Scientist: The target is Immunity protein 30 from Ruminococcus: MELKNHTNAQLYGIIEETEDLDKTGEAFEELMKRSSDDELVEFIEDMAYIEGVPYALDELMKRSPAKAFDMGMDILINNKGDHFLQACVWSACYDFNDTKTVTLMTQRKTPMGYSLTEAILLSMDSYPTNSFPPAFKKLIVDSYNDMPQEKKAEFSEMFDAFSNKF

The starting nanobody, numbered sequentially along its chain, is: EVQLLESGGGEVQPGGSLRLSCAASGFKVSFAIMSWYRQAPGKQREWVSVIYVSGSTKYAESVKGRFTISRDNAKNTLYLQMSSLRAEDTAVYYCARIQRRSRNDNFISWGQGTLVTVKP

Co-folded model of the target and the binder:
Amino acid sequence: MELKNHTNAQLYGIIEETEDLDKTGEAFEELMKRSSDDELVEFIEDMAYIEGVPYALDELMKRSPAKAFDMGMDILINNKGDHFLQACVWSACYDFNDTKTVTLMTQRKTPMGYSLTEAILLSMDSYPTNSFPPAFKKLIVDSYNDMPQEKKAEFSEMFDAFSNKF
Amino acid sequence: EVQLLESGGGEVQPGGSLRLSCAASGFKVSFAIMSWYRQAPGKQREWVSVIYVSGSTKYAESVKGRFTISRDNAKNTLYLQMSSLRAEDTAVYYCARIQRRSRNDNFISWGQGTLVTVKP
Repeated sequence: MELKNHTNAQLYGIIEETEDLDKTGEAFEELMKRSSDDELVEFIEDMAYIEGVPYALDELMKRSPAKAFDMGMDILINNKGDHFLQACVWSACYDFNDTKTVTLMTQRKTPMGYSLTEAILLSMDSYPTNSFPPAFKKLIVDSYNDMPQEKKAEFSEMFDAFSNKF
Repeated sequence: EVQLLESGGGEVQPGGSLRLSCAASGFKVSFAIMSWYRQAPGKQREWVSVIYVSGSTKYAESVKGRFTISRDNAKNTLYLQMSSLRAEDTAVYYCARIQRRSRNDNFISWGQGTLVTVKP
């Protein structure tokens, strides 16, 4: 209730000045709820606050899911933002349309960071084997092998399960 | 395509004033973190001022009270109003767009700069 009485400037002030991640998240949520579709699109495209993009995308997914999906896939395919953002975007797109997300990801030409690779490996546990694109397998394998050694060790069981399944 | 085009530099007497402009394209300044930096001859580029999306501003200690950062969202333009100029303010001034990835990590897009010379 307190944040509903804040102006947009005051909400951005909280985002810009506090180190409390729960309060920052609440400010992003309120800001996105009061934003128009055009304002959400502009926030996602500009990425002044990359950490806020998942909040904007989540709100747009509720209102215009096809548009939100297209914007999310653009982020993933064209390597926009960072790999922590991309992990969140993957989860949203995959939950919306798992088959289309996997198919479109074959268009990605650049290696994936470890947070995105982990999110994908988690999703692949339940994905059907008989339609899995070979180009996407190669992207996952290459991205896993490119991880820092500590991360490879951390995710090795998920990767072994993936590699055995696909 | 992001472009930042600075103008308004020139020569000025000590105690004088100048207003720098930065015309932005490819993004909206109202949704951006915008900043001014400067680089004096033979020195490292240093931060001068920032305006956040909220409109909140901050200044380097050396320019507080003399410089004012502002924006005109309708013209998509960032400004730096400089007054009480000193010889040590002589520098190339750069407009910058900041994209915050995390608290301590940013992408910065730079303009080409505009020269301000304060005569002795």

Colleague: Nothing here is measured in a lab; both the structures and the effects of mutations are computed predictions.

Scientist: Binder F31 rests against target E42 and D46, while binder R103 forms a salt bridge with target E19. What does F31L+R103Y do?

Colleague: Computed binding goes up, and this variant becomes the incumbent. L31 keeps both neighbours, Y103 trades E19 for target L21, and binder Q99 gains contact with target I50. The new packing may outweigh the lost salt bridge, though neither mutation can be credited alone.

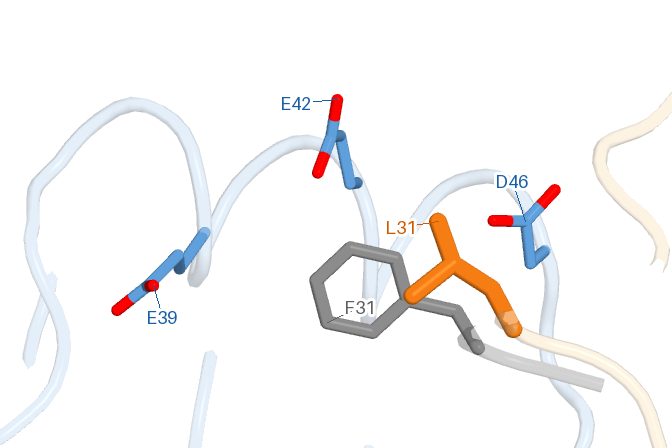
F31L beside target E39, E42 and D46, with the old side chain gray, the new one orange and target residues blue. These views use one predicted model apiece and draw its polar contacts as dashes; only those that persist from model to model count as bonds in the text.

Scientist: Building on that, what about V53M+K58D? In the binder's CDR2, V53 touches target Y12 and Y49, and K58 has no steady partner.

Colleague: The variant is predicted to bind far worse, so it is dropped. It cannot be placed reliably on the target, leaving no contacts to explain the loss.

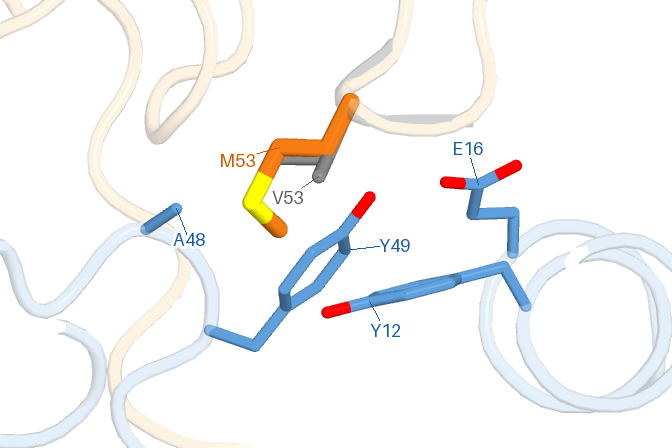
V53M laid onto the earlier design's pose, near target Y12, E16, A48 and Y49.

Scientist: And V53M+F107E? Besides that same valine, it replaces binder F107, which lies against target I50, G81 and D82.

Colleague: That pair is expected to reduce affinity. M53 keeps both tyrosines, but E107 only grazes I50. Binder R101 loses target I50, and binder Y103 moves from target L21 to E17 and E19. Thinner packing around I50 may be the cost in this combination.

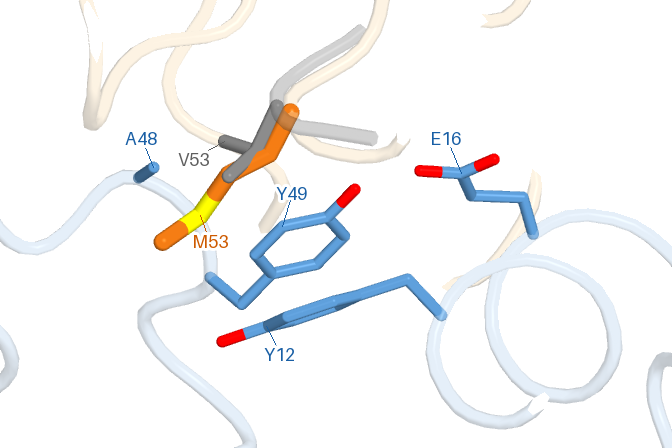
V53M among target Y12, E16, A48 and Y49.

Scientist: Binder Y52 leans on target E16, while binder S54 hydrogen-bonds to that glutamate and touches target Y12. How does Y52R+S54A fare?

Colleague: Computed binding goes down. R52 gains a salt bridge with E16 and A54 still touches Y12, but position 54 loses its side-chain and backbone hydrogen bonds. Alanine has no hydroxyl, and the new charge pair may not replace what serine supplies.

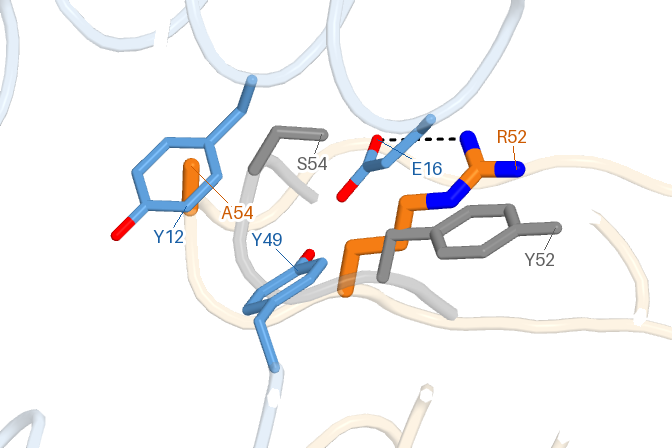
Y52R+S54A with target Y12, E16 and Y49.

Scientist: In CDR3, binder N104 brushes target F84, and binder F107 covers the target's I50, G81 and D82. What happens with N104W+F107Q?

Colleague: It is predicted to bind worse. W104 reaches target E19, while Q107 keeps only I50. Binder Q99 also loses its hydrogen bond to the target's D46 backbone, and binder V53 loses target Y12. The loop gains other hydrogen bonds, but apparently too little to compensate.

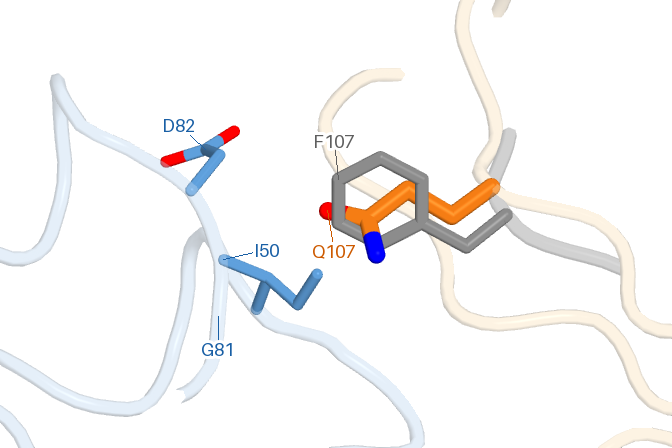
F107Q next to target I50, G81 and D82.

Scientist: Binder R100 bridges to target E51, touches I15 and Y49, and hydrogen-bonds to the target backbone at I15, A48 and I50. S54R+R100D+F107R replaces it, along with the serine on target E16 and the ring on target I50. What follows?

Colleague: Computed binding falls sharply, and no dependable pose emerges. Aspartate at 100 would put a negative charge near E51, a plausible cause, although the two new arginines could contribute.

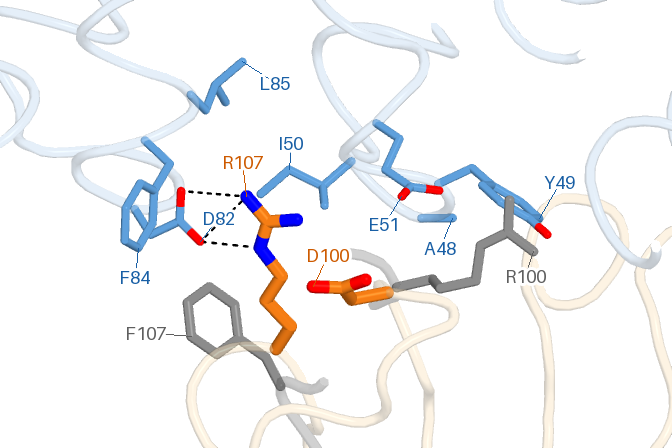
R100D+F107R amid target A48, Y49, I50, E51, D82 and F84.

Scientist: Consider V53L+Q99R. Binder V53 meets target Y12 and Y49; binder Q99 touches target I50 and bonds to the D46 backbone.

Colleague: This is expected to reduce affinity. L53 contacts target A48 and Y49, and both it and binder S54 lose Y12. R99 lies against target M47 and I50 without the backbone bond. The new packing probably fails to repay those losses.

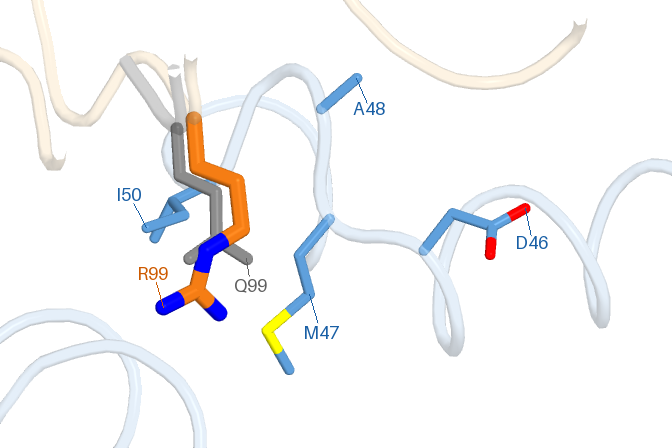
Q99R alongside target D46, M47, A48 and I50.

Scientist: What about trimming side chains with L31V+Y103F? Binder L31 sits on target E42 and D46, and binder Y103 on target L21.

Colleague: The prediction is worse binding, so the incumbent remains F31L+R103Y. V31 keeps its neighbours, but F103 has no lasting contact and binder R101 leaves target I50. The tyrosine hydroxyl may help position CDR3, though the shorter valine could matter too.

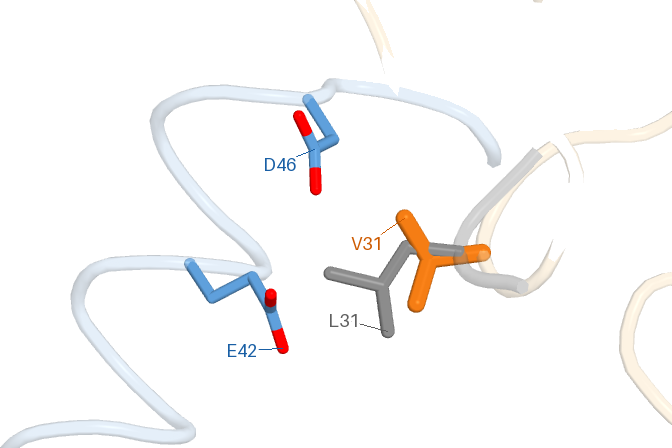
L31V facing target E42 and D46.

Scientist: L31R+V53M changes that same leucine by target E42 and D46, plus the valine by target Y12 and Y49. What is the result?

Colleague: It is predicted to bind better, and both mutations join the incumbent. R31 keeps the packing and adds salt bridges to both acids, while M53 touches just Y49. A long, positive side chain suits an acidic patch, making arginine the likelier contributor, but this variant does not isolate it.

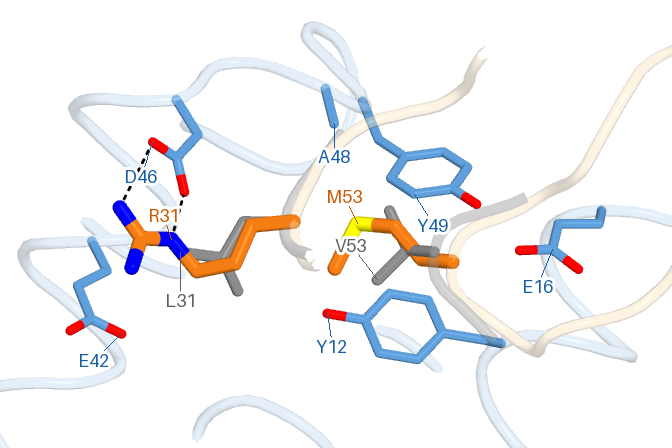
L31R+V53M with target Y12, E16, E42, D46 and Y49.

Scientist: Binder Q99 and R100 hold the target backbone around D46 to I50, and binder N104 skims target F84. How about Q99L+R100Y+N104P?

Colleague: Expected affinity drops steeply, with no trustworthy placement. Leucine cannot make glutamine's side-chain hydrogen bond, tyrosine lacks the charge to pair with target E51, and proline restricts the loop. Any of these could be responsible.

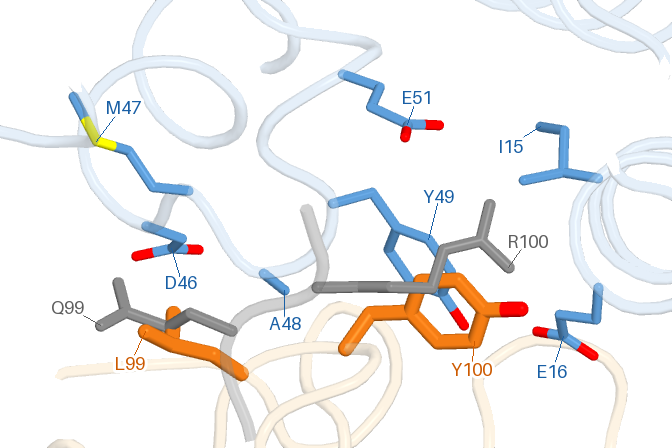
Q99L+R100Y near target I15, D46, A48, Y49 and E51.

Scientist: And R31L+N104R? Binder R31 now pairs with target E42 and D46, while binder N104 hardly reaches target F84.

Colleague: Computed binding goes far down. L31 still touches both acids but forms no salt bridges, and R104 finds no stable partner. That supports a role for positive charge specifically at 31, although R104 may carry its own penalty.

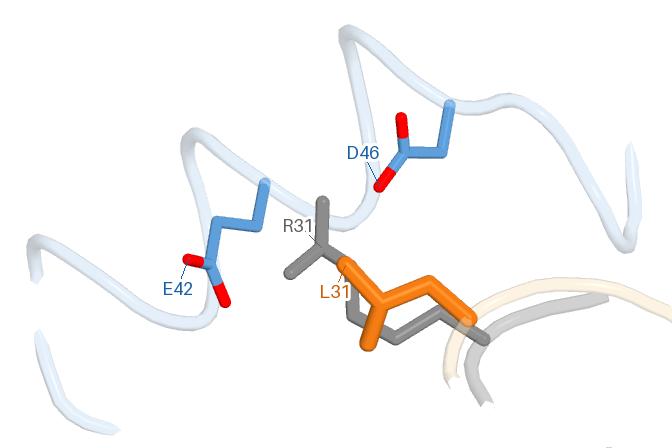
R31L beside target E42 and D46.

Scientist: R31Y+R100W swaps two binder arginines for aromatic residues. R31 bridges to target E42 and D46, and R100 pairs with target E51 while bonding to the backbone at I15, A48 and I50. How does that turn out?

Colleague: It is predicted to bind far worse, and its position on the target is too uncertain to give contacts. Neither ring carries a positive charge for those acids, and tryptophan may be too bulky for the site at 100. Either mutation could account for the loss.

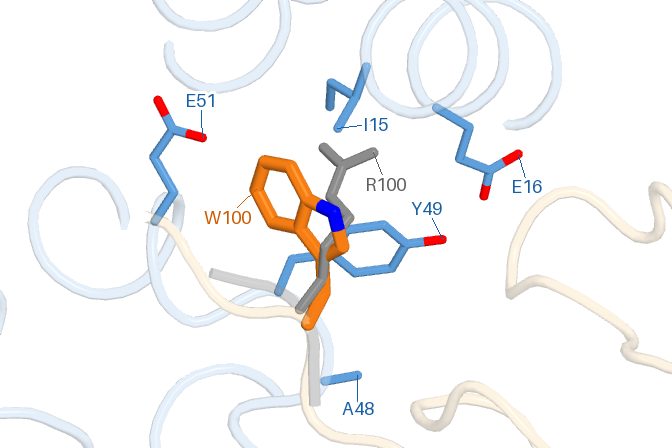
R100W near target I15, E16, A48, Y49 and E51.

Scientist: In the incumbent, M53 rests on target Y49, and Y103 only lightly meets target L21. What does M53N+Y103L give?

Colleague: A variant predicted to bind worse. N53 hydrogen-bonds to Y49, and L103 contacts target E19. A small polar amide may be a poor exchange for methionine's packing against an aromatic ring, but the effect cannot be separated from losing the binder's tyrosine.

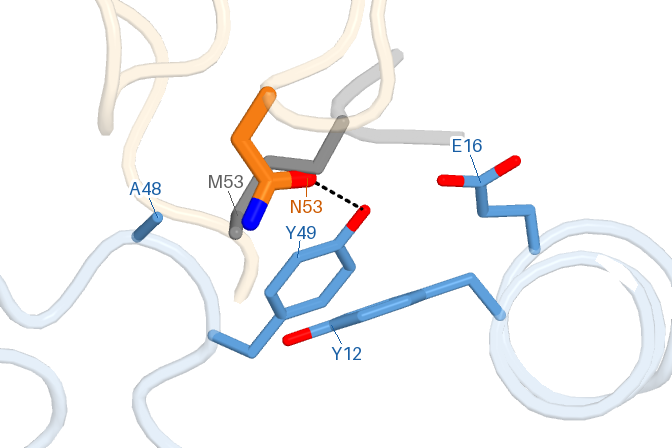
M53N with target Y12, E16, A48 and Y49.

Scientist: M53F+F107E replaces the methionine on target Y49 and the phenylalanine on target I50, G81 and D82. How does it compare?

Colleague: It is expected to reduce affinity. F53 meets target Y12 instead of Y49, E107 scarcely reaches I50, and binder Y103 picks up target E16. A rigid ring may fit position 53 less well than flexible methionine, and the reduced packing at 107 may add to that.

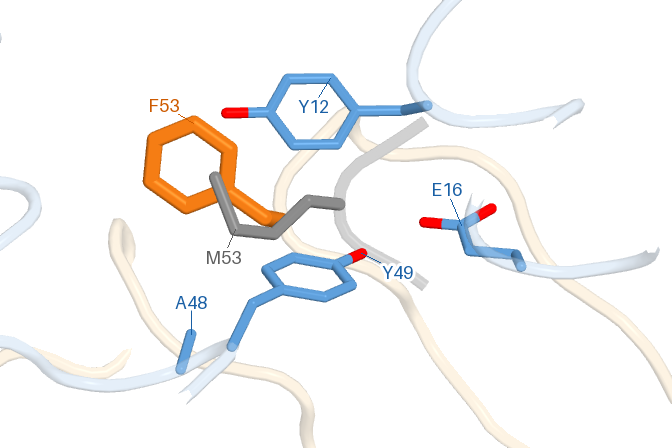
M53F among target Y12, E16, A48 and Y49.

Scientist: What of Y52K+N106Y+F107E? Binder Y52 touches target E16, binder N106 has no regular contact, and binder F107 occupies that same I50 patch.

Colleague: Together they are expected to enhance affinity, and all three enter the incumbent. K52 lies against E16 without a salt bridge, and the backbone of binder M53 gains a hydrogen bond to E16. Y106 has no steady partner, and E107 only brushes the patch. Better seating of CDR2 might explain the gain, but the contacts do not settle it. Since F107E also appears in losing variants, its companions seem to matter.

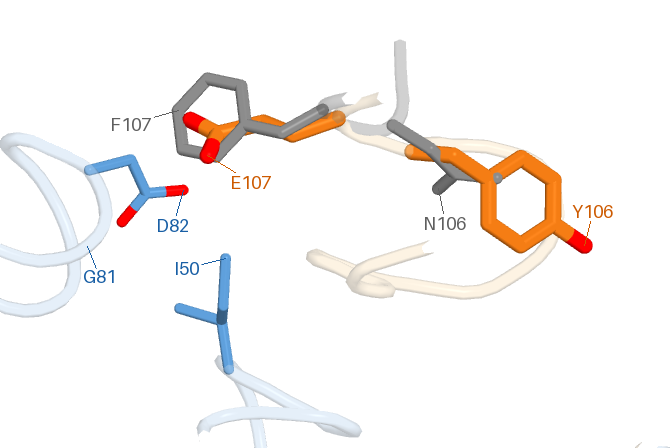
N106Y+F107E near target I50, G81 and D82.

Scientist: Binder R97 hydrogen-bonds to the target's D46 backbone. Binder I98 grazes target A48, as binder E107 does target I50, G81 and D82. What happens with R97I+I98F+E107G?

Colleague: Predicted binding is much worse. The nanobody adopts a different pose, with F98 against target A119 and L122, and neither I97 nor G107 holding a steady contact. Losing the arginine's bond while adding a bulky ring may undermine the original arrangement.

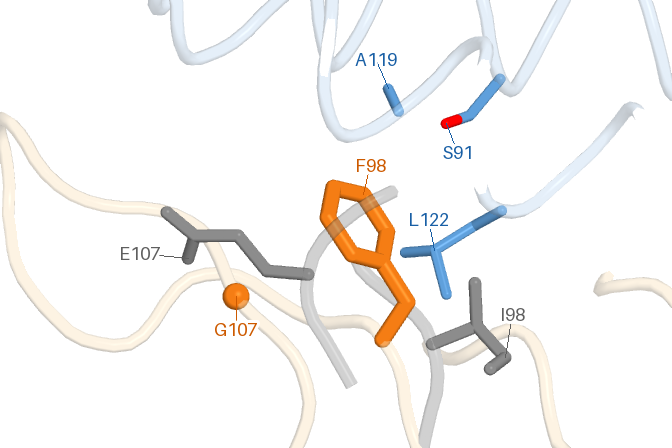
I98F+E107G near target S91, A119 and L122, with the old binder laid onto the new pose.

Scientist: Take R31Y+S54D+R101K. Binder R31 bridges to target E42 and D46, binder S54 bonds to target E16, and binder R101 touches target D82.

Colleague: Computed binding drops heavily, and the pose is too uncertain to read. Tyrosine cannot keep the salt bridges, and aspartate would bring a negative charge beside E16, so poorer charge matching is a reasonable guess.

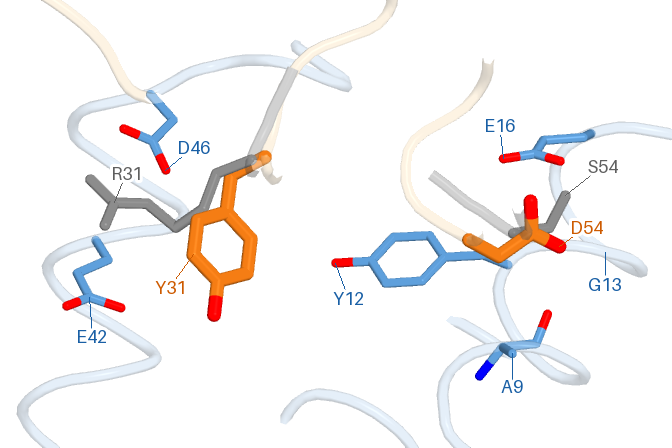
R31Y+S54D laid onto the earlier design's pose, by target Y12, E16, E42 and D46.

Scientist: How does S54P+R97L+R100K do? The serine contacts target Y12 and E16, binder R97 holds the target's D46 backbone, and binder R100 links target I15 with A48 through E51.

Colleague: It is predicted to bind far worse. P54 shifts to target A9, and L97 loses contact. K100 keeps the backbone bonds to A48 and I50 but loses I15 and E51, suggesting that charge alone cannot replace arginine's branched hydrogen-bonding tip. Binder R31 and Q99 also lose their bonds to D46. A new salt bridge from binder K52 to E16 apparently cannot compensate.

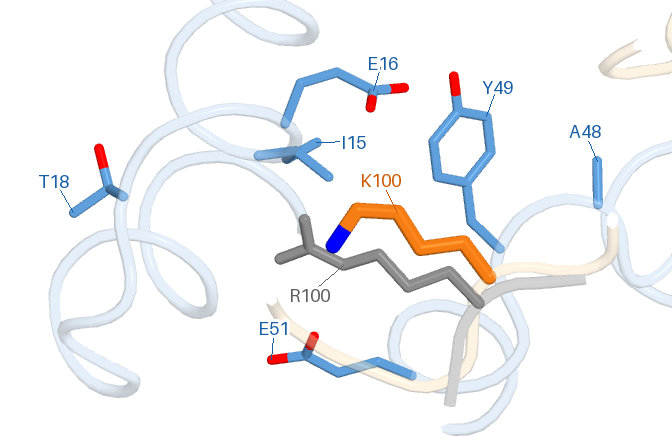
R100K amid target I15, E16, T18, A48, Y49 and E51.

Scientist: Which design is best overall?

Colleague: The incumbent, carrying F31R+Y52K+V53M+R103Y+N106Y+F107E. It is predicted to bind far better than the start, with moderate confidence in its modelled interface. Its sequence is: EVQLLESGGGEVQPGGSLRLSCAASGFKVSRAIMSWYRQAPGKQREWVSVIKMSGSTKYAESVKGRFTISRDNAKNTLYLQMSSLRAEDTAVYYCARIQRRSYNDYEISWGQGTLVTVKP

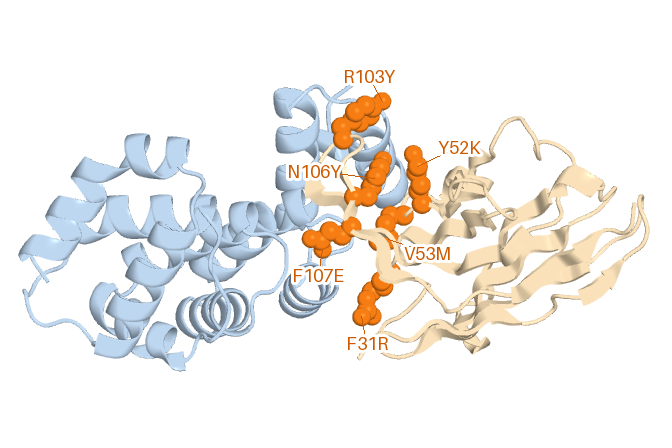
The whole final complex, with the target pale blue, the binder pale orange and side chains that differ from the start as orange spheres.

Scientist: So what does this target want from a binder?

Colleague: The predictions favor well-placed positive charges and hydrogen-bond donors against its acidic surface. On the binder, that means arginine at 31 for target E42 and D46, arginine at 100 for target E51 and the I15 backbone, and serine at 54 for target E16. Binder R97 and Q99 hold the target backbone around D46. Flexible, nonpolar methionine at 53 suits target Y12 and Y49, and tyrosine is favored at 103, while binder K52, Y106 and E107 are supported only as a set.

They disfavor replacing the binder's R100, removing its charge at 31, or giving up its hydrogen bonds at 54, 97 and 99, even when new contacts appear elsewhere. Because every variant combines mutations, each of these preferences remains an inference.